The target is a YARHG domain-containing protein from Hyphomicrobiales, and its partner is a helical minibinder of 83 residues.

Target sequence: MAALLSVAAQAASSQAPLPPPDPTAKNLSPYRIQLRAFDACLVTQSRLMGTTREAVHSACSCYAKGTVGSMTKAELQAFRDTGYFDDSTRAKALGFIDSCRLRRPI

Starting binder sequence: MKKEEFLRLVEREAKKVAKKLGAGEAEVEEVIEIVKDLLKRAPPEPSAEPVVDFLSAAFEAVKALEGEERRSYIERAFYLLFN

Predicted complex (target, then binder):
Amino acid sequence: MAALLSVAAQAASSQAPLPPPDPTAKNLSPYRIQLRAFDACLVTQSRLMGTTREAVHSACSCYAKGTVGSMTKAELQAFRDTGYFDDSTRAKALGFIDSCRLRRPI
Amino acid sequence: MKKEEFLRLVEREAKKVAKKLGAGEAEVEEVIEIVKDLLKRAPPEPSAEPVVDFLSAAFEAVKALEGEERRSYIERAFYLLFN
């Protein structure tokens, strides 16, 4: 359901089985990782807030740029290896959900 | 940078990226026309830094997607160039 962290992050926090690794994440640049995070944010936040995807563009851009911009090389590589944010990136992402005035997923 | 400078950068880099990716002249023209249209409503100071990555994503979308889905993807990628 709650997929703001779901580019990689939400499966573990929901106690669901982890999804399989996503091989299309291999070799993504930070910009391409941002685009994935931005897209996931648009989908989940528009649903959580009951609004359009256009209405959350600015907040989701804040989230995607902030989260990916804070990632270390090791965190970026972990994303490329699996298609998911690792635990440390998930913590950063929740912080940006708060600071960018988005809703935490349930 | 100014929007005119950004457009000239996009035009120059699109030819290079298209050559690397095997995209043709028609595909370059399509991406450039989309960028011109999006710049009309963009914030005033586009960033130059991810232009090559943006163009790579745009040409991939032209190859893999069609119609409104293609345009929408390129718009989202373009939006991330601005603050």
């Amino acid at each position: 359901m709650a997929a703001l962290l779901s580019v990689a992050a939400q499966a573990a926090s929901s106690q669901a089985p982890l999804p399989p690794p996503d091989p299309t994440a291999k070799n993504l640049s930070p910009y391409r990782i941002q685009l994935r995070a931005f897209d996931a944010c648009l989908v989940t936040q528009s649903r959580l807030m009951g609004t359009t995807r256009e209405a959350v563009h600015s907040a989701c851009s804040c989230y995607a740029k902030g989260t990916v911009g804070s990632m270390t090389k090791a965190e970026l590589q972990a994303f490329r290896d699996t298609g998911y944010f690792d635990d440390s990136t998930r913590a950063k992402a929740l912080g940006f959900i708060d600071s960018c005035r988005l809703r935490r997923p349930i | 940078m100014k929007k005119e400078e950004f457009l000239r950068l996009v035009e120059r880099e699109a030819k290079k990226v298209a050559k690397k990716l095997g995209a043709g002249e028609a595909e370059v023209e399509e991406v450039i026309e989309i960028v011109k249209d999006l710049l009309k409503r963009a914030p005033p100071e586009p960033s130059a830094e991810p232009v090559v990555d943006f163009l790579s994503a745009a040409f991939e979308a032209v190859k893999a997607l069609e119609g409104e889905e293609r345009r929408s993807y390129i718009e989202r990628a373009f939006y991330l160039l601005f603050n």

The site is mostly helical. Target Y31, L35, F38 and L42 offer aromatic and aliphatic surface, accompanied by the charges of R32, D39 and K65, the polar Q34, H57, S58 and S61, and the loop residue S29. The binder meets them chiefly with its third and fourth helices. All structures and binding outcomes here are computed predictions, and none comes from an assay. Each candidate is compared with its parent, the best design up to that point.

The first candidate carries P50N, at a binder loop proline that rests against target Y31. With this mutation, binding is expected to increase greatly, and the candidate becomes the parent. N50 rests against the same tyrosine, so contacts do not explain the gain. Releasing the backbone from proline's constraint may help the adjoining helix settle.

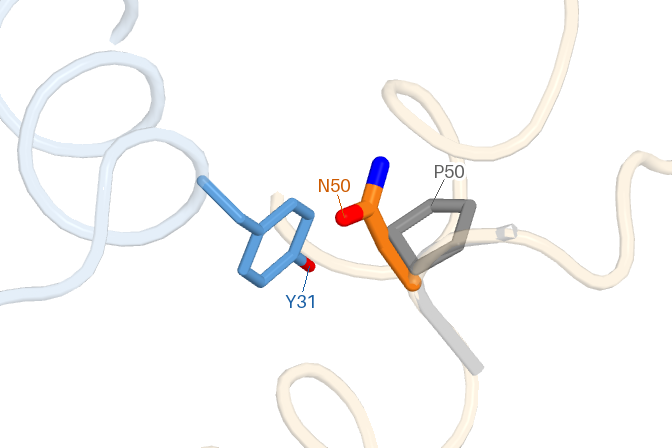
P50N beside target Y31, with the old side chain in gray, the new one in orange and the target in blue. Throughout, dashed lines are the polar contacts of just the one model drawn; the text goes by what most predictions agree on, which may be fewer bonds.

R76Y replaces a fourth-helix arginine that lies against target F38, D39 and L42 and forms a salt bridge with D39. The mutation severely impairs predicted binding and is set aside. Y76 keeps those neighbors and adds a hydrogen bond to target R53, which apparently cannot make up for the lost charge pair.

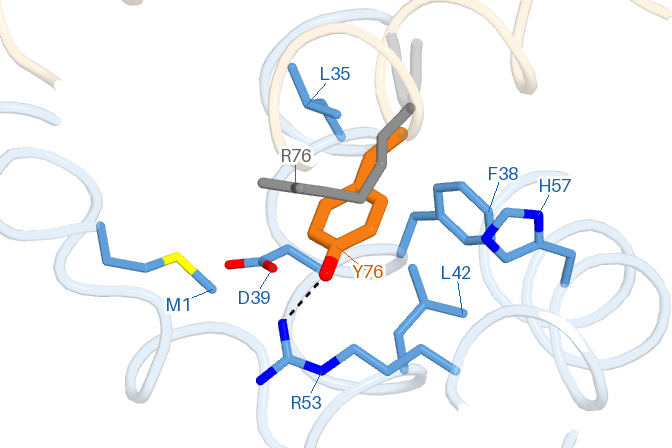
R76Y with nearby target residues, including F38, D39, L42 and R53.

A57V+F82L alters a third-helix alanine touching target R32 and a loop phenylalanine whose backbone hydrogen-bonds to target K65. On evaluation, the pair helps computed binding, and both mutations are carried forward. Each position keeps its contact, while binder D53 gains a salt bridge to R32. Valine may help position that arginine, though neither mutation can be credited alone.

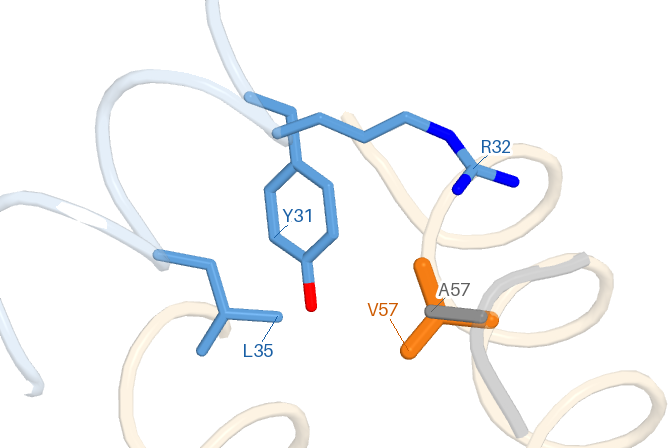
A57V with target Y31, R32 and L35.

F78Y adds a hydroxyl to a fourth-helix ring that only grazes target Y31. If the binder takes this mutation, the complex is predicted to form far less readily, so the parent stays. No reliable pose emerges. F78 may support the binder's own fold in a setting that tolerates polar groups poorly.

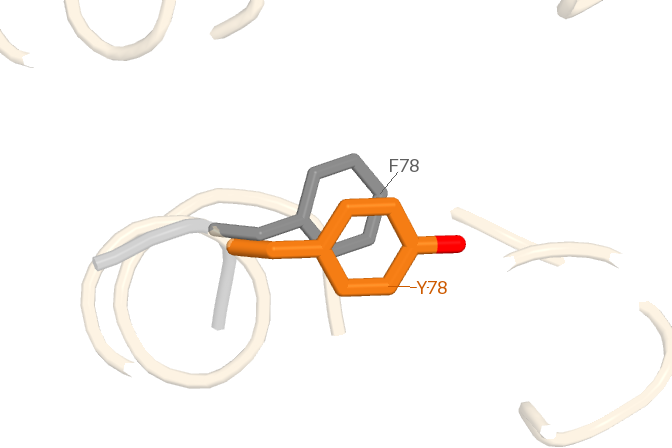
F78Y, with no target residue near enough to be drawn.

Y79I replaces the neighboring tyrosine, which lies across target F38, H57, S58 and S61. Binding is expected to fall far below that of the parent, and the candidate cannot be placed on the target with confidence. Isoleucine branches close to the backbone, which may suit neither the helix nor this patch.

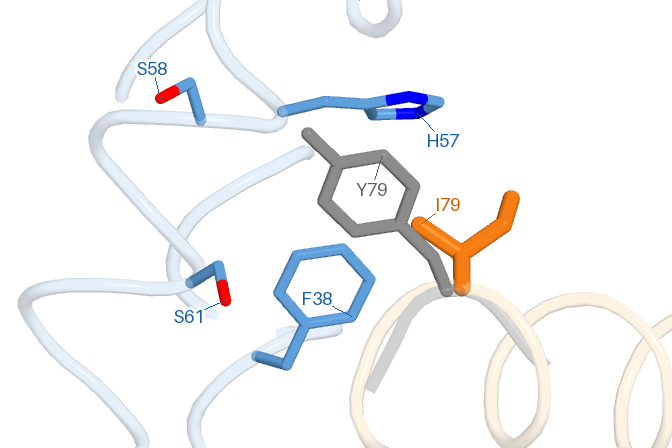
Y79I with target F38, H57, S58 and S61.

P44S changes a binder loop proline that has no lasting contact with the target. It improves predicted binding and joins the parent. S44 makes no lasting contact either, but binder L80 now touches target S61. The effect is presumably indirect, perhaps through a more accommodating loop.

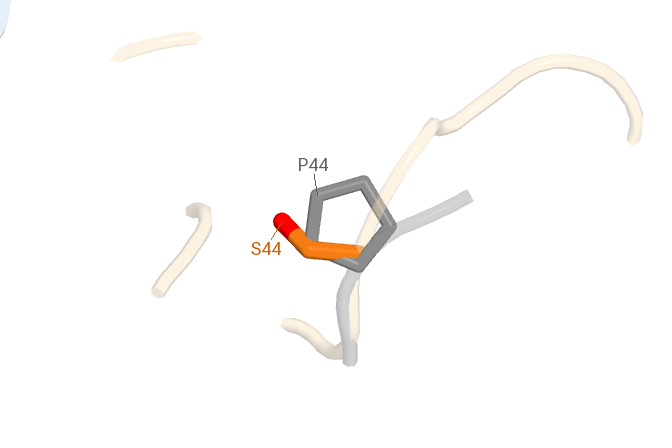
P44S, with no target residue within drawing range.

D53E+L81Y lengthens a binder aspartate that hydrogen-bonds to target S29, touches Y31 and pairs with R32, and enlarges a leucine that skims Y31. Together they hurt modelled binding badly and are dropped. The pose shifts: Y81 lies against target Y31 and hydrogen-bonds to its backbone and to Q34, while E53 loses both polar links. Binder N50 and F54 also leave Y31. The new contacts seem to come at the cost of a better arrangement, although the blame cannot be divided.

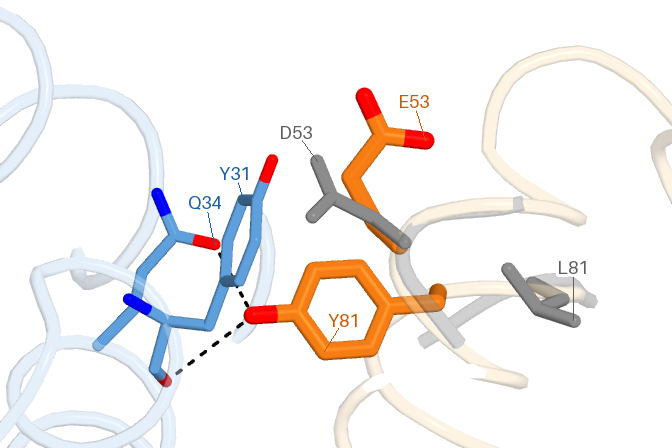
D53E+L81Y with target Y31 and Q34, the old binder superimposed on the new pose.

R76A+L81A trims the binder arginine that spans target F38, D39 and L42, along with the leucine at the edge of target Y31. With both shortened, the complex is predicted to form less readily, and the parent is kept. A76 reaches only F38, and A81 has no stable contact. As with R76Y, the missing salt bridge to D39 is a likely cause, though L81A may contribute.

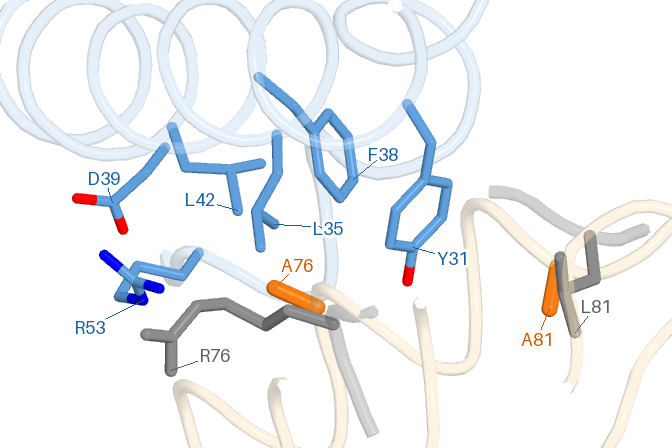
R76A+L81A with target Y31, L35, F38, D39, L42 and R53.

F78L+L82D changes the binder ring that brushes target Y31 and the leucine whose backbone bonds to target K65. For this candidate, binding is expected to decrease relative to the parent. D82 trades the backbone bond for a salt bridge to K65, L78 still brushes Y31, and binder S56 gains a hydrogen bond to target R32. An exposed charge pair may repay little of its desolvation cost, or the smaller L78 may support the fold less well.

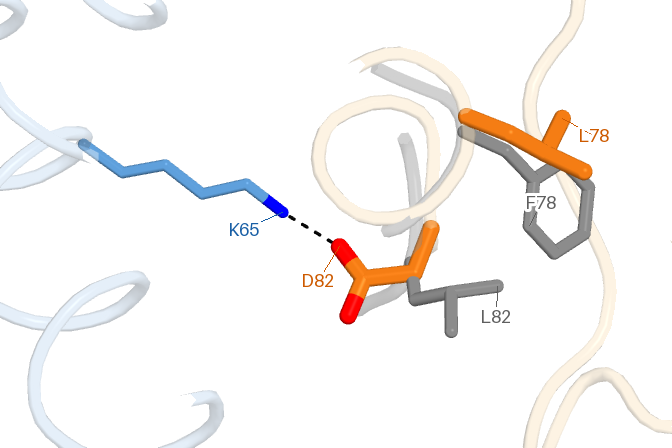
F78L+L82D with target K65.

L80Y acts at the center of the interface, where the binder leucine nestles among target Y31, Q34, L35, F38 and S61 and its backbone bonds to K65. It strongly impairs predicted binding and is not retained. Y80 hydrogen-bonds to Q34 and reaches target A64, but gives up L35, S61 and the backbone bond. Binder Y79 also loses target F38 and S58, and binder D53 its salt bridge, suggesting that the larger ring unsettles the surrounding fit.

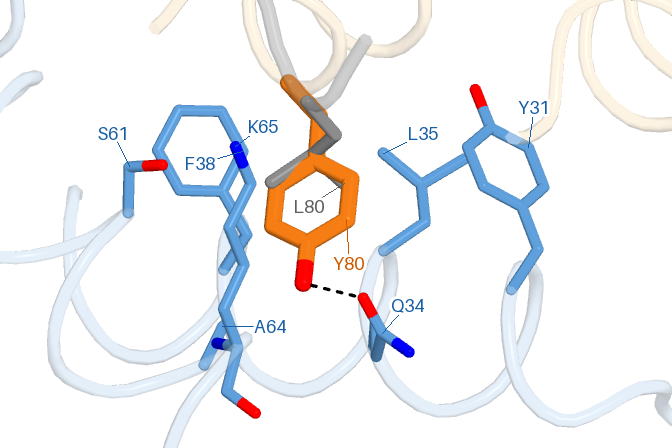
L80Y among target Y31, Q34, L35, F38, S61, A64 and K65.

Y79N puts a short amide in place of the ring covering target F38, H57, S58 and S61. The exchange hurts computed binding, and the parent stands. N79 makes only glancing contact with target H57, S61 and K65, and is probably too short and polar to cover F38.

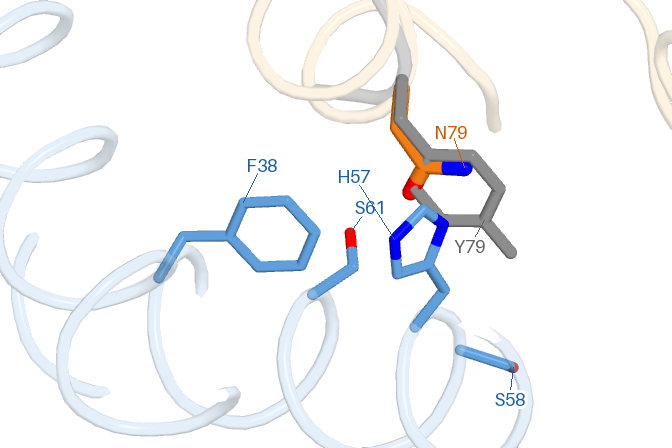
Y79N beside target F38, H57, S58 and S61.

D53A+Y79Q replaces that same ring with a longer amide and removes the binder carboxylate that engages target S29 and R32. If both are made, the complex is expected to form less readily, so neither is kept. Q79 touches only target F38 and H57, and A53 only Y31. Lost polar links and reduced packing could each account for the decline.

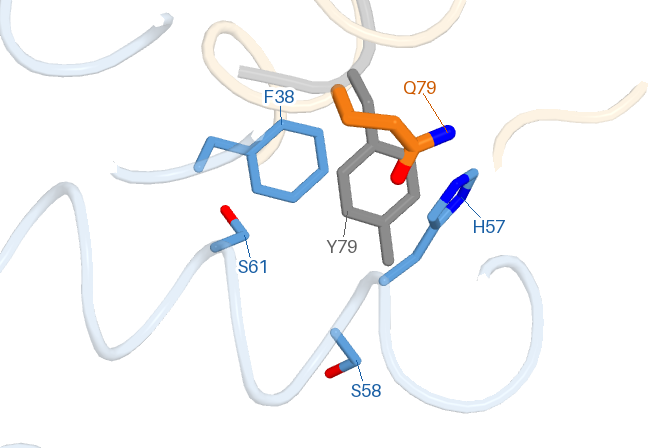
Y79Q with target F38, H57, S58 and S61.

V57Q exchanges the binder valine next to target R32 for a longer, polar residue. Predicted binding drops sharply relative to the parent. Q57 touches both Y31 and R32, but binder A77 loses its contact with target L35. The extra length may hold the fourth helix away from its seat.

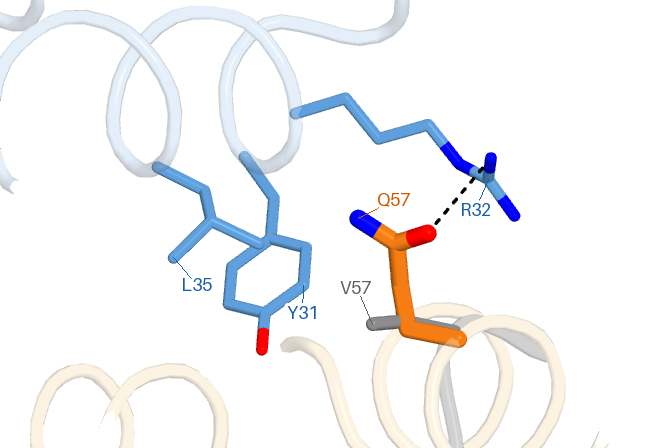
V57Q beside target Y31, R32 and L35.

Y79L offers leucine to the patch of target F38, H57, S58 and S61 that the tyrosine occupies. It leaves modelled binding about level, and the parent keeps Y79. L79 contacts only F38 and H57. Read alongside the isoleucine and amide candidates, this suggests that suitably shaped hydrophobic cover of those two residues matters more than aromaticity or contact with the serines.

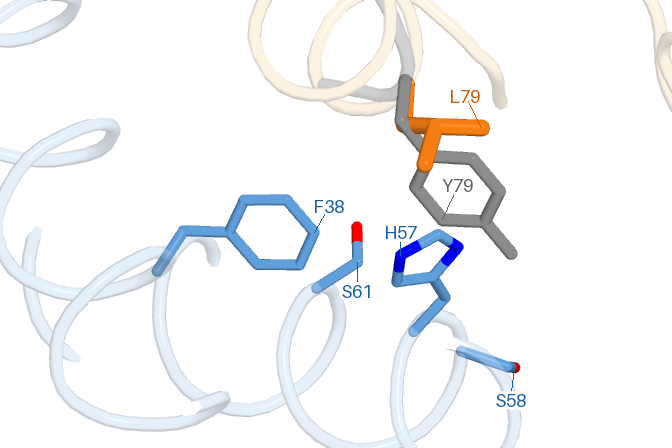
Y79L with target F38, H57, S58 and S61.

F54N replaces a third-helix phenylalanine that leans on target Y31. It hurts predicted binding greatly and is discarded. N54 still touches Y31 and adds a hydrogen bond to it, while contacts rearrange along the fourth helix and the binder's tail. A small amide seems a poor substitute for the ring's broad nonpolar face.

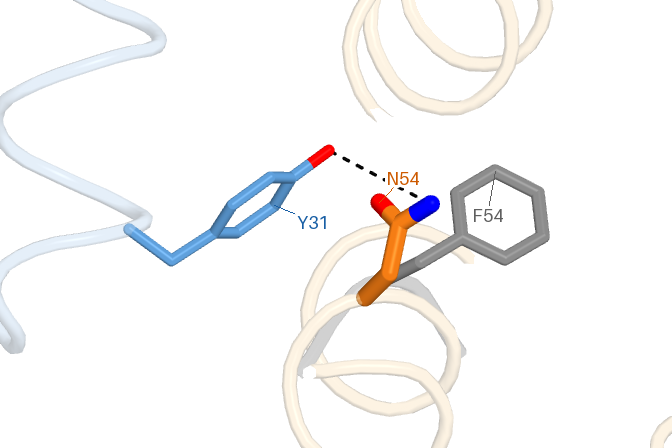
F54N beside target Y31.

L80W introduces an indole where the binder leucine fits among target Y31, Q34, L35, F38 and S61. With this change, the complex is predicted to form far less readily than the parent's, and no dependable pose is found. As with tyrosine here, the likely problem is excess bulk.

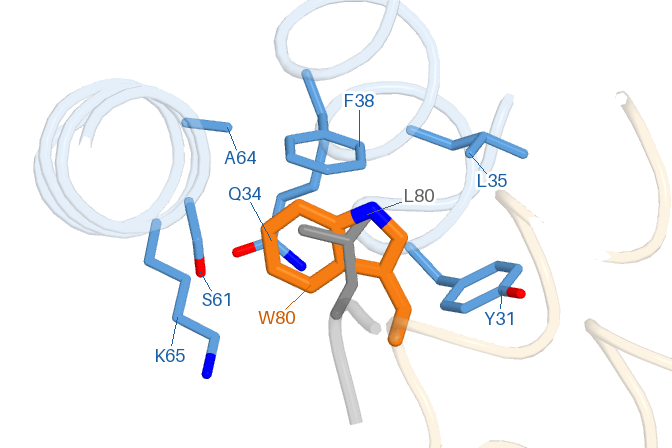
L80W among target Y31, Q34, L35, F38, S61, A64 and K65.

Y73I+F78D removes two fourth-helix rings, the first resting on target L35 and the second scarcely reaching target Y31. Binding is expected to decrease steeply, and the parent is unchanged. The binder's placement is too uncertain to assign contacts. A charge at 78 could disturb the fold, in keeping with F78Y, but Y73I may also be costly.

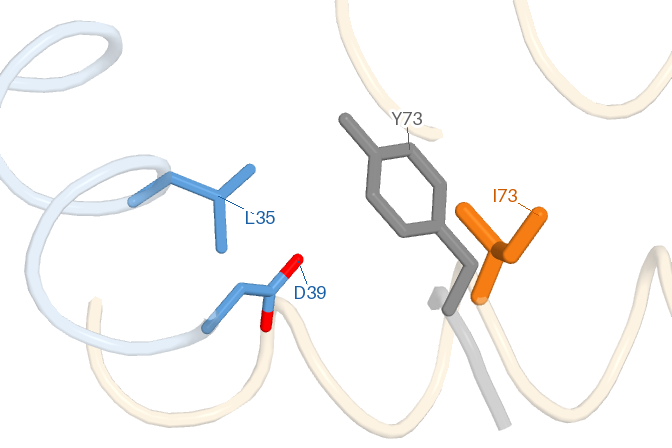
Y73I with target L35 and D39, the candidate superimposed on the parent's pose.

A77V enlarges a binder alanine that sits against target L35 and makes a backbone hydrogen bond to target Y31. It heavily impairs computed binding and is not adopted. No trustworthy pose results. The helices probably approach too closely here to admit a branched side chain.

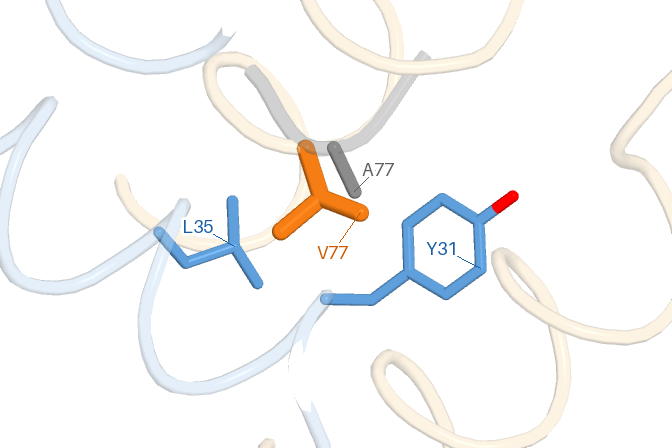
A77V with target Y31 and L35.

The best design of the series is P44S+P50N+A57V+F82L. Its interface is modelled with confidence, and it is predicted to bind far better than the starting binder.

Final binder sequence: MKKEEFLRLVEREAKKVAKKLGAGEAEVEEVIEIVKDLLKRAPSEPSAENVVDFLSVAFEAVKALEGEERRSYIERAFYLLLN

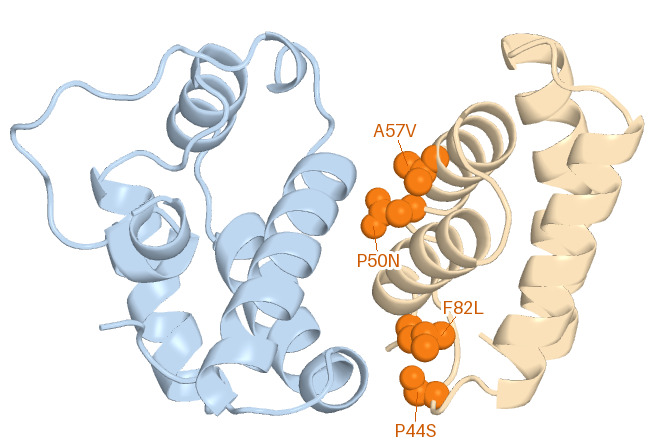
The whole final complex, with the target in pale blue, the binder in pale orange and the side chains that differ from the start as orange spheres.

The predictions favor a closely fitted nonpolar center over target Y31, L35 and F38. On the binder, this means leucine at 80, a small alanine at 77, phenylalanine at 54, and tyrosine or leucine at 79, with Y73 also covering L35. Around that center they favor matched charges: binder R76 opposite target D39, and binder D53 and E60 opposite target R32, with the compact V57 alongside. Binder L82 holds target K65 through its backbone. In the binder's loops, S44 and N50 are preferred to proline, and F78 is best kept despite its slight contact.

The changes to avoid are large aromatics at binder position 80, added bulk at 77, isoleucine or a short amide at 79, polar replacements at 54, 57 and 78, and loss of the charge at 76. Several candidates gain a hydrogen bond or salt bridge yet lose predicted affinity, so on this surface a new polar contact appears to be worth less than the packing and charge pairs it displaces.